The target was an SRPBCC family protein from bacteria.

Target sequence: MHRREAFVAKVQKTITIAAPVEKVFAFMLEPSNLPEVWPSMVEVKDVQRQPNGGYNFSWVYKMAGMRIDGASETTEHVLNKRVVTRSTKGIQSRFVWTYQPEGAGTRVTVEVEYTVPVPVLGKIAEAVIVKQNEHEAEILLANLKARMEG

Starting binder sequence: SSEGYTPEEIAQLRKDLLAAAIEYIAAMNAEDKKGMKKYEKKIYKVAKKLVGNPEGEQMILYVTGMSGRADKAFEERKAAQ

A model of the two together, with the target as the first chain:
Amino acid sequence: MHRREAFVAKVQKTITIAAPVEKVFAFMLEPSNLPEVWPSMVEVKDVQRQPNGGYNFSWVYKMAGMRIDGASETTEHVLNKRVVTRSTKGIQSRFVWTYQPEGAGTRVTVEVEYTVPVPVLGKIAEAVIVKQNEHEAEILLANLKARMEG
Amino acid sequence: SSEGYTPEEIAQLRKDLLAAAIEYIAAMNAEDKKGMKKYEKKIYKVAKKLVGNPEGEQMILYVTGMSGRADKAFEERKAAQ
């Protein structure tokens, strides 16, 4: 039955941060730190360490004056190199964070995938989601840079 | 596009979009295919007017998430039957 089509919105952004990879990685790995640099991530709670070195956690995301409850889990953790998280509640999403030493600093790349299961908004939703995710990722990475370098 | 709408008109369009999305979800839960198609068209018509306005686009994102959560819940109930 083809009544509901889904599409994947993808965003990729990169920044160079003048801080050691261990510092940048450790900061972003800890979910309780996310609200400090991620404006729409208003709250993080129920943080539980996983055997893989990552976390399960709940979050509150604020968009358009409305709060969206969700949860995520770390599905891949490679110390100082890579972290993958996926949503387990809320909008279906997947984040891939990669970290590469670059001189005395760190190159950080974030890749975001959203699956939008409601075709009713089709191309309008896709365009707005891509635009919003690009903007959010740019702000997030800029805040991270300031936080790590300050 | 949102060009030419006043802030008050944008606020009303945001409310209309949300209301239409709620009706779409109600039709989906009732398995009312005609209602789903009707409100899908209304959602699209209103959303087009909001493109380009930051508050309007935030409502578009909210409705997308709300509809996605509702779709997931519906699928889970159907699978349990």

All structures and binding effects here were predicted by computation, not measured in experiments.

The first mutant combined I43M/Y62K/G68M. In the starting binder, Ile43 on helix 2 lay against target Val120 and Leu121. On helix 3, Tyr62 rested on target Met66 and Ile68, and Gly68 grazed target Pro117. Predicted affinity rose sharply, and this mutant became the incumbent, the design on which further edits were made. Binder Met43 kept both partners, Lys62 only brushed target Ala64 and Met66, and Met68 lightly touched target Met63, Val116 and Pro117. The binder also shifted, bringing its Tyr44 and Ala47 onto target Leu121. Better hydrophobic seating may have helped, but no single edit could be credited.

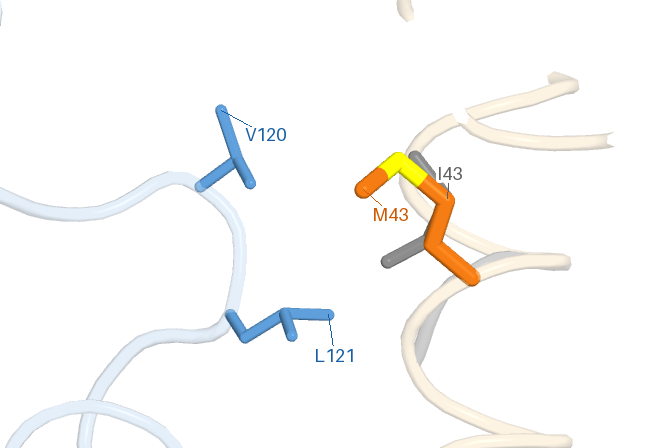
I43M beside target Val120 and Leu121, with the old binder laid onto the new pose (old side chain gray, new one orange, target residues blue). These views use one predicted model apiece and draw its polar contacts as dashes; the text follows the consensus of the predictions, so the two can differ.

Y44F/L61K/K72I changed binder Tyr44, which touched target Leu121 and Ile124; Leu61, which sat against target Val128, Ile129 and Gln132; and Lys72, which had no consistent partner. The mutant scored far below the incumbent. The model could not place it reliably. A charge in the hydrophobic contact at position 61 was a plausible cause, though the edits were not separated here.

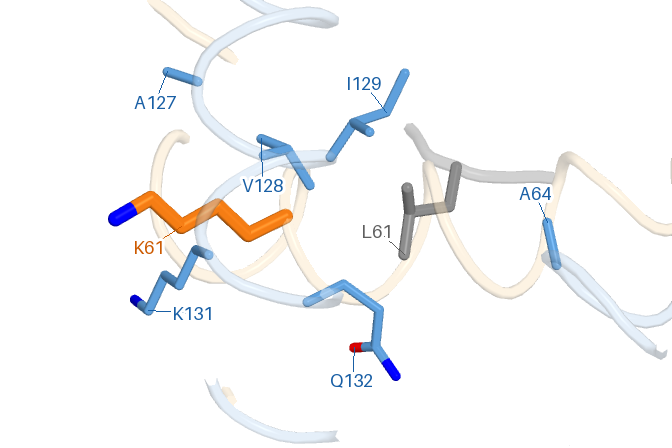
L61K laid onto the earlier pose, near target Ala64, Val128, Ile129 and Gln132.

M43V shortened the helix 2 residue that met target Val120 and Leu121. Predicted affinity fell steeply. Valine reached only Leu121, and binder Tyr44 and Ala47 lost their contacts with that residue, suggesting that this patch needed a longer side chain at position 43.

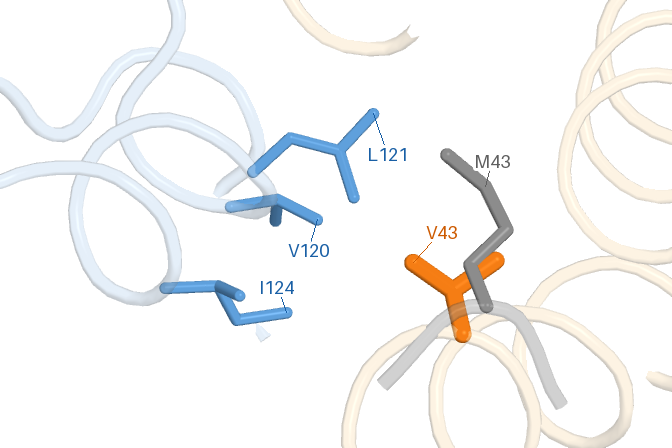
M43V with target Val120, Leu121 and Ile124.

On helix 3, S67V replaced a serine resting against target Val120. The mutant scored about level with the incumbent and was not kept. Valine added a contact with target Pro119, which apparently contributed little.

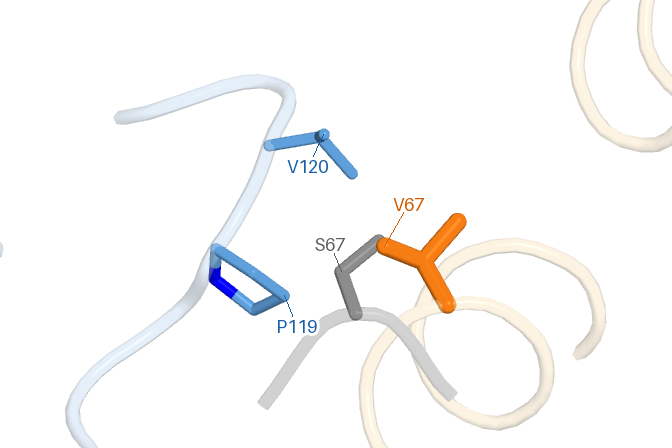
S67V with target Pro119 and Val120.

D71L put leucine in place of a helix 3 aspartate that formed a salt bridge with target Arg3. By the model, this mutant was far less likely to bind. No dependable binding arrangement emerged, perhaps because the acid had helped orient the binder against the target's basic N-terminal segment.

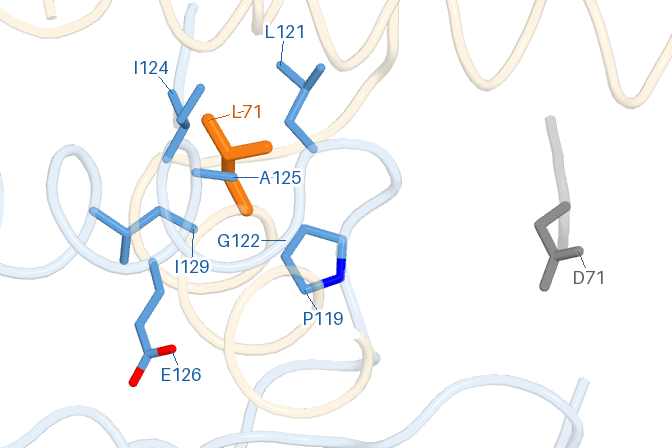
D71L laid onto the earlier pose, with target residues including Pro119, Leu121, Ile124 and Ala125.

M36I altered a helix 2 methionine with no lasting target contact. Predicted affinity was essentially unchanged, and the incumbent stayed. Isoleucine likewise found no stable partner, which probably explained the indifference, although binder Val51 gained a contact with target Ile124.

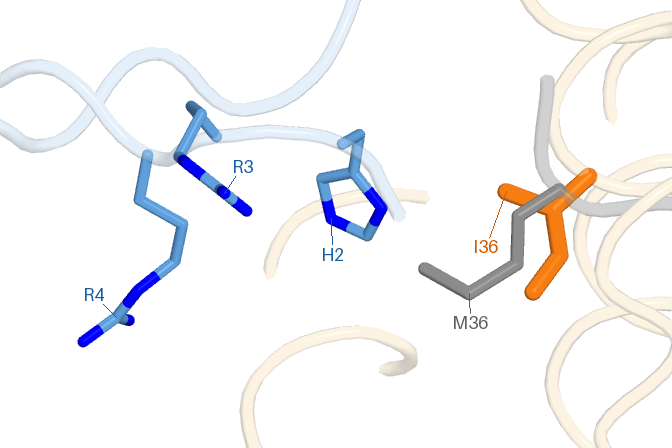
M36I with target His2, Arg3 and Arg4.

E57W replaced binder Glu57 on helix 3, which leaned on target Val128 and paired with the charge of target Lys131. The edit was predicted to diminish binding greatly. The binder's placement became uncertain, and either the missing negative charge or the bulky ring could have been responsible.

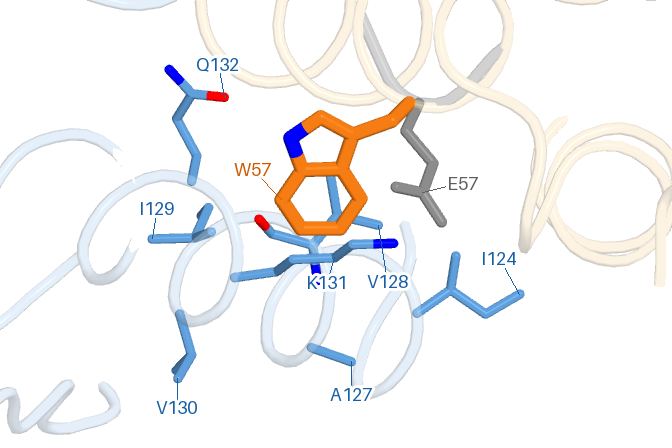
E57W laid onto the earlier pose, near target Ile124, Val128, Lys131 and Gln132.

A47F enlarged a helix 2 alanine lying against target Leu121 and Ile124. It scored far below the incumbent. Phenylalanine kept both partners and added target Ala125, but binder Tyr44 lost target Leu121 and binder Ile60 lost target Ile124. The ring probably wedged apart surfaces that alanine had allowed to meet.

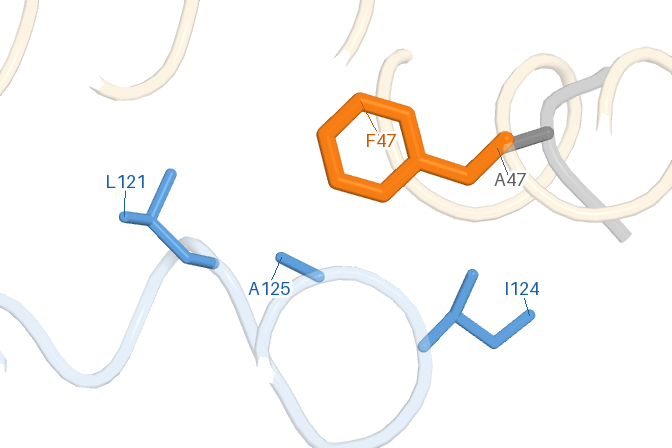
A47F with target Leu121, Ile124 and Ala125.

L61K was then made alone, at the helix 3 leucine that contacted target Val128, Ile129 and Gln132. Predicted affinity dropped sharply. Lysine formed a hydrogen bond to Gln132 but gave up the nonpolar packing, apparently a poor exchange. This edit could therefore have been enough to account for the Y44F/L61K/K72I result.

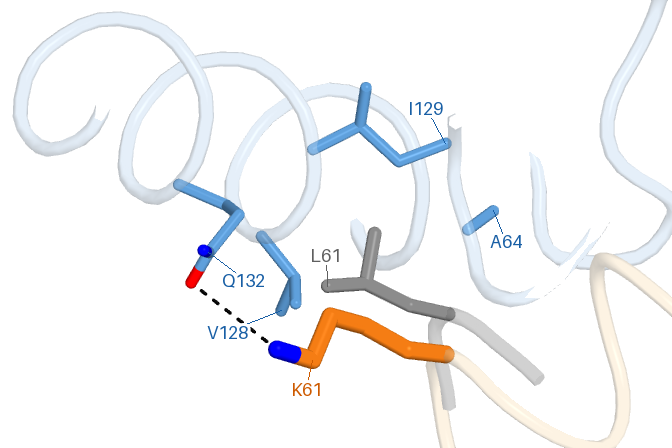
L61K with target Ala64, Val128, Ile129 and Gln132.

E57M put a flexible, uncharged chain where binder Glu57 met target Val128 and Lys131. The model rated the mutant much less likely to bind. Methionine preserved the Val128 contact without the salt bridge, pointing to lost charge, more than bulk, as the problem it shared with tryptophan.

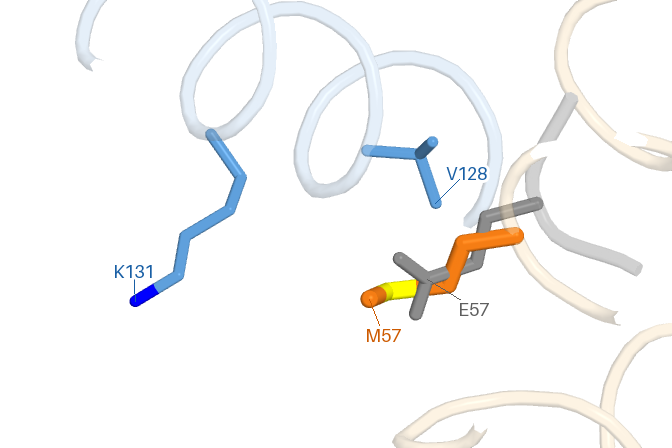
E57M with target Val128 and Lys131.

M36E/E40M/I60F spanned helices 2 and 3. Binder Met36 had no regular partner, Glu40 paired with target Arg4 and touched target Val120, and Ile60 lay against target Ile124 and Val128. Together the edits scored far below the incumbent. The model settled on no trustworthy complex, so contacts could not explain the result. A lost salt bridge at position 40 and crowding at position 60 were both possible.

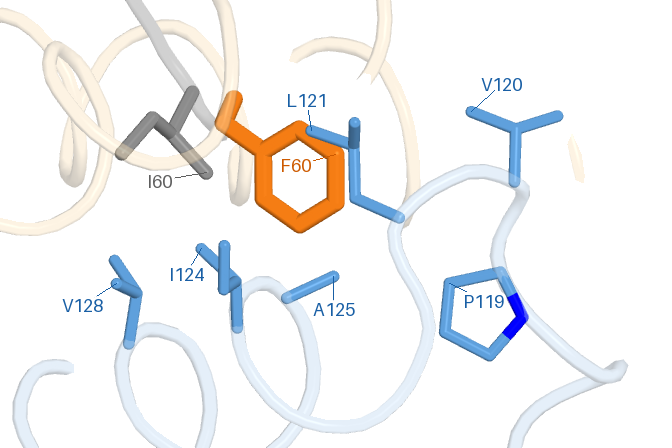
I60F laid onto the earlier pose, near target Leu121, Ile124, Ala125 and Val128.

M66I changed binder Met66 on helix 3, which happened to touch the target's own Met66. The edit was predicted to boost binding, and the mutant became the incumbent. Isoleucine kept that contact. Binder Lys62 now also settled against target Met66 as binder Arg69 left it, and binder Thr64 reached target Ala125. The branched, less flexible side chain may have allowed a closer fit.

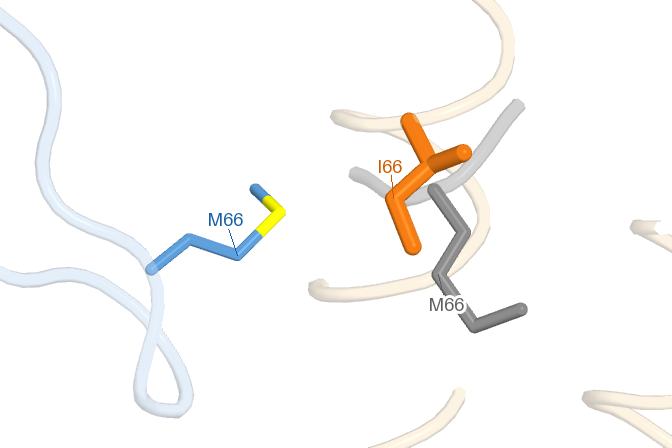
Binder edit M66I with target Met66.

Farther along helix 3, E75W replaced a glutamate that only skimmed target Met1. Predicted affinity fell. Tryptophan made just a glancing contact with target Arg3, so it may have sacrificed attraction to a basic region without finding anywhere to bury its ring.

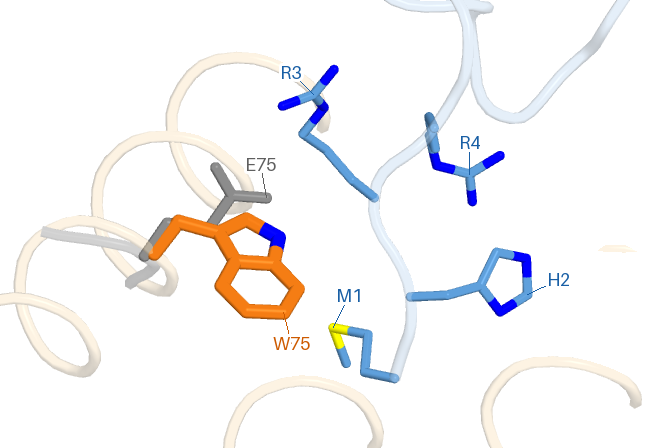
E75W with target Met1, His2, Arg3 and Arg4.

K48M exchanged a helix 2 lysine whose side chain lay on target Ile124. The mutant scored below the incumbent. Methionine still touched Ile124, leaving no clear local explanation. Elsewhere, binder Tyr44 and Lys62 lost their packing with target Leu121 and Met66, respectively, while binder Glu75 gained a salt bridge to target Arg3.

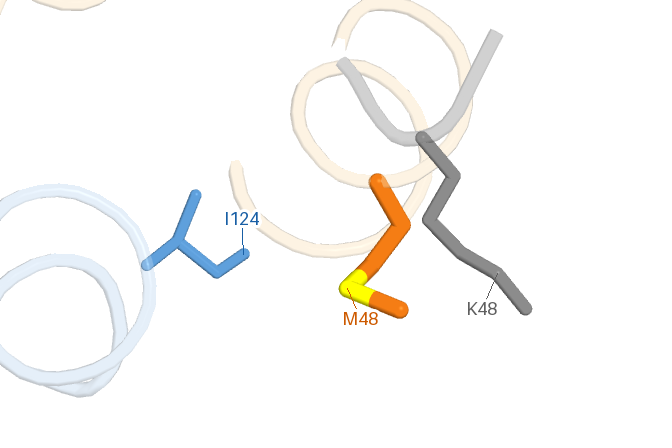
K48M with target Ile124.

E57Q swapped acid for amide at the binder glutamate that touched target Val128 and paired with target Lys131. A large fall in predicted affinity followed. Glutamine retained Val128 but made no salt bridge, and binder Gln58, Ile60 and Thr64 lost contacts too. Because glutamine is nearly the same shape as glutamate, this was the clearest sign that the charge mattered.

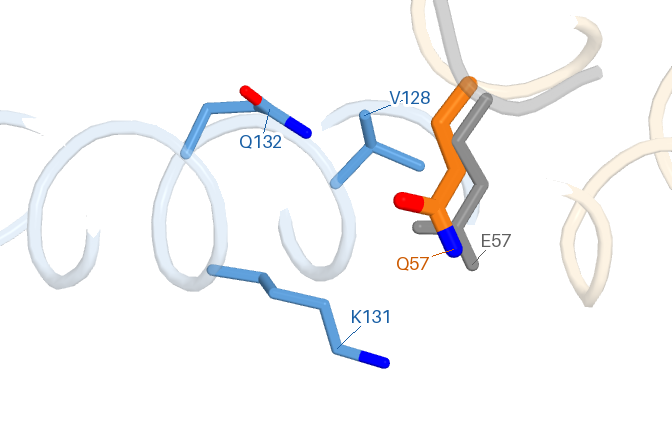
E57Q with target Val128, Lys131 and Gln132.

G65I added a side chain to a helix 3 glycine that had only slight contact with target Met66. This mutant scored far above the incumbent and replaced it. Isoleucine nestled against target Met63 and Met66, though binder Thr64 lost target Ala125. It probably filled an empty hydrophobic space beside the target's strands, and replacing glycine may also have steadied the helix.

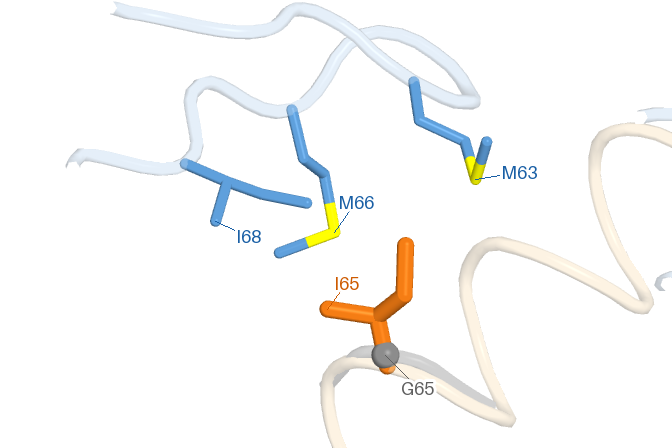
G65I with target Met63, Met66 and Ile68.

The best design overall carried I43M/Y62K/G65I/M66I/G68M. It scored far above the starting binder, and its interface was predicted with confidence.

Final binder sequence: SSEGYTPEEIAQLRKDLLAAAIEYIAAMNAEDKKGMKKYEKKMYKVAKKLVGNPEGEQMILKVTIISMRADKAFEERKAAQ

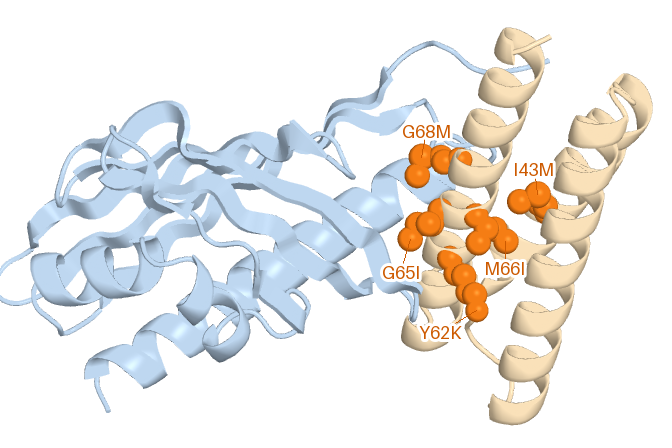
The whole final complex, with the target pale blue, the binder pale orange and the side chains that differ from the start as orange spheres.

The predictions favored a binder that covered two hydrophobic areas of the target. At target Val120, Leu121, Ile124, Val128 and Ile129, they favored a long nonpolar chain at binder position 43, a small residue at 47 and leucine at 61, with binder Tyr44, Lys48 and Ile60 packing alongside. At target Met63 and Met66, they favored branched nonpolar side chains, with isoleucine at binder positions 65 and 66. Around this packing, they preferred acids facing the target's basic residues, most clearly binder Glu57 opposite target Lys131, and probably binder Asp71 near target Arg3 and Arg4. The changes to avoid, by the model, were neutralizing those acids, shortening position 43 to valine, placing a large ring at 47 or 75, and putting a positive charge at 61.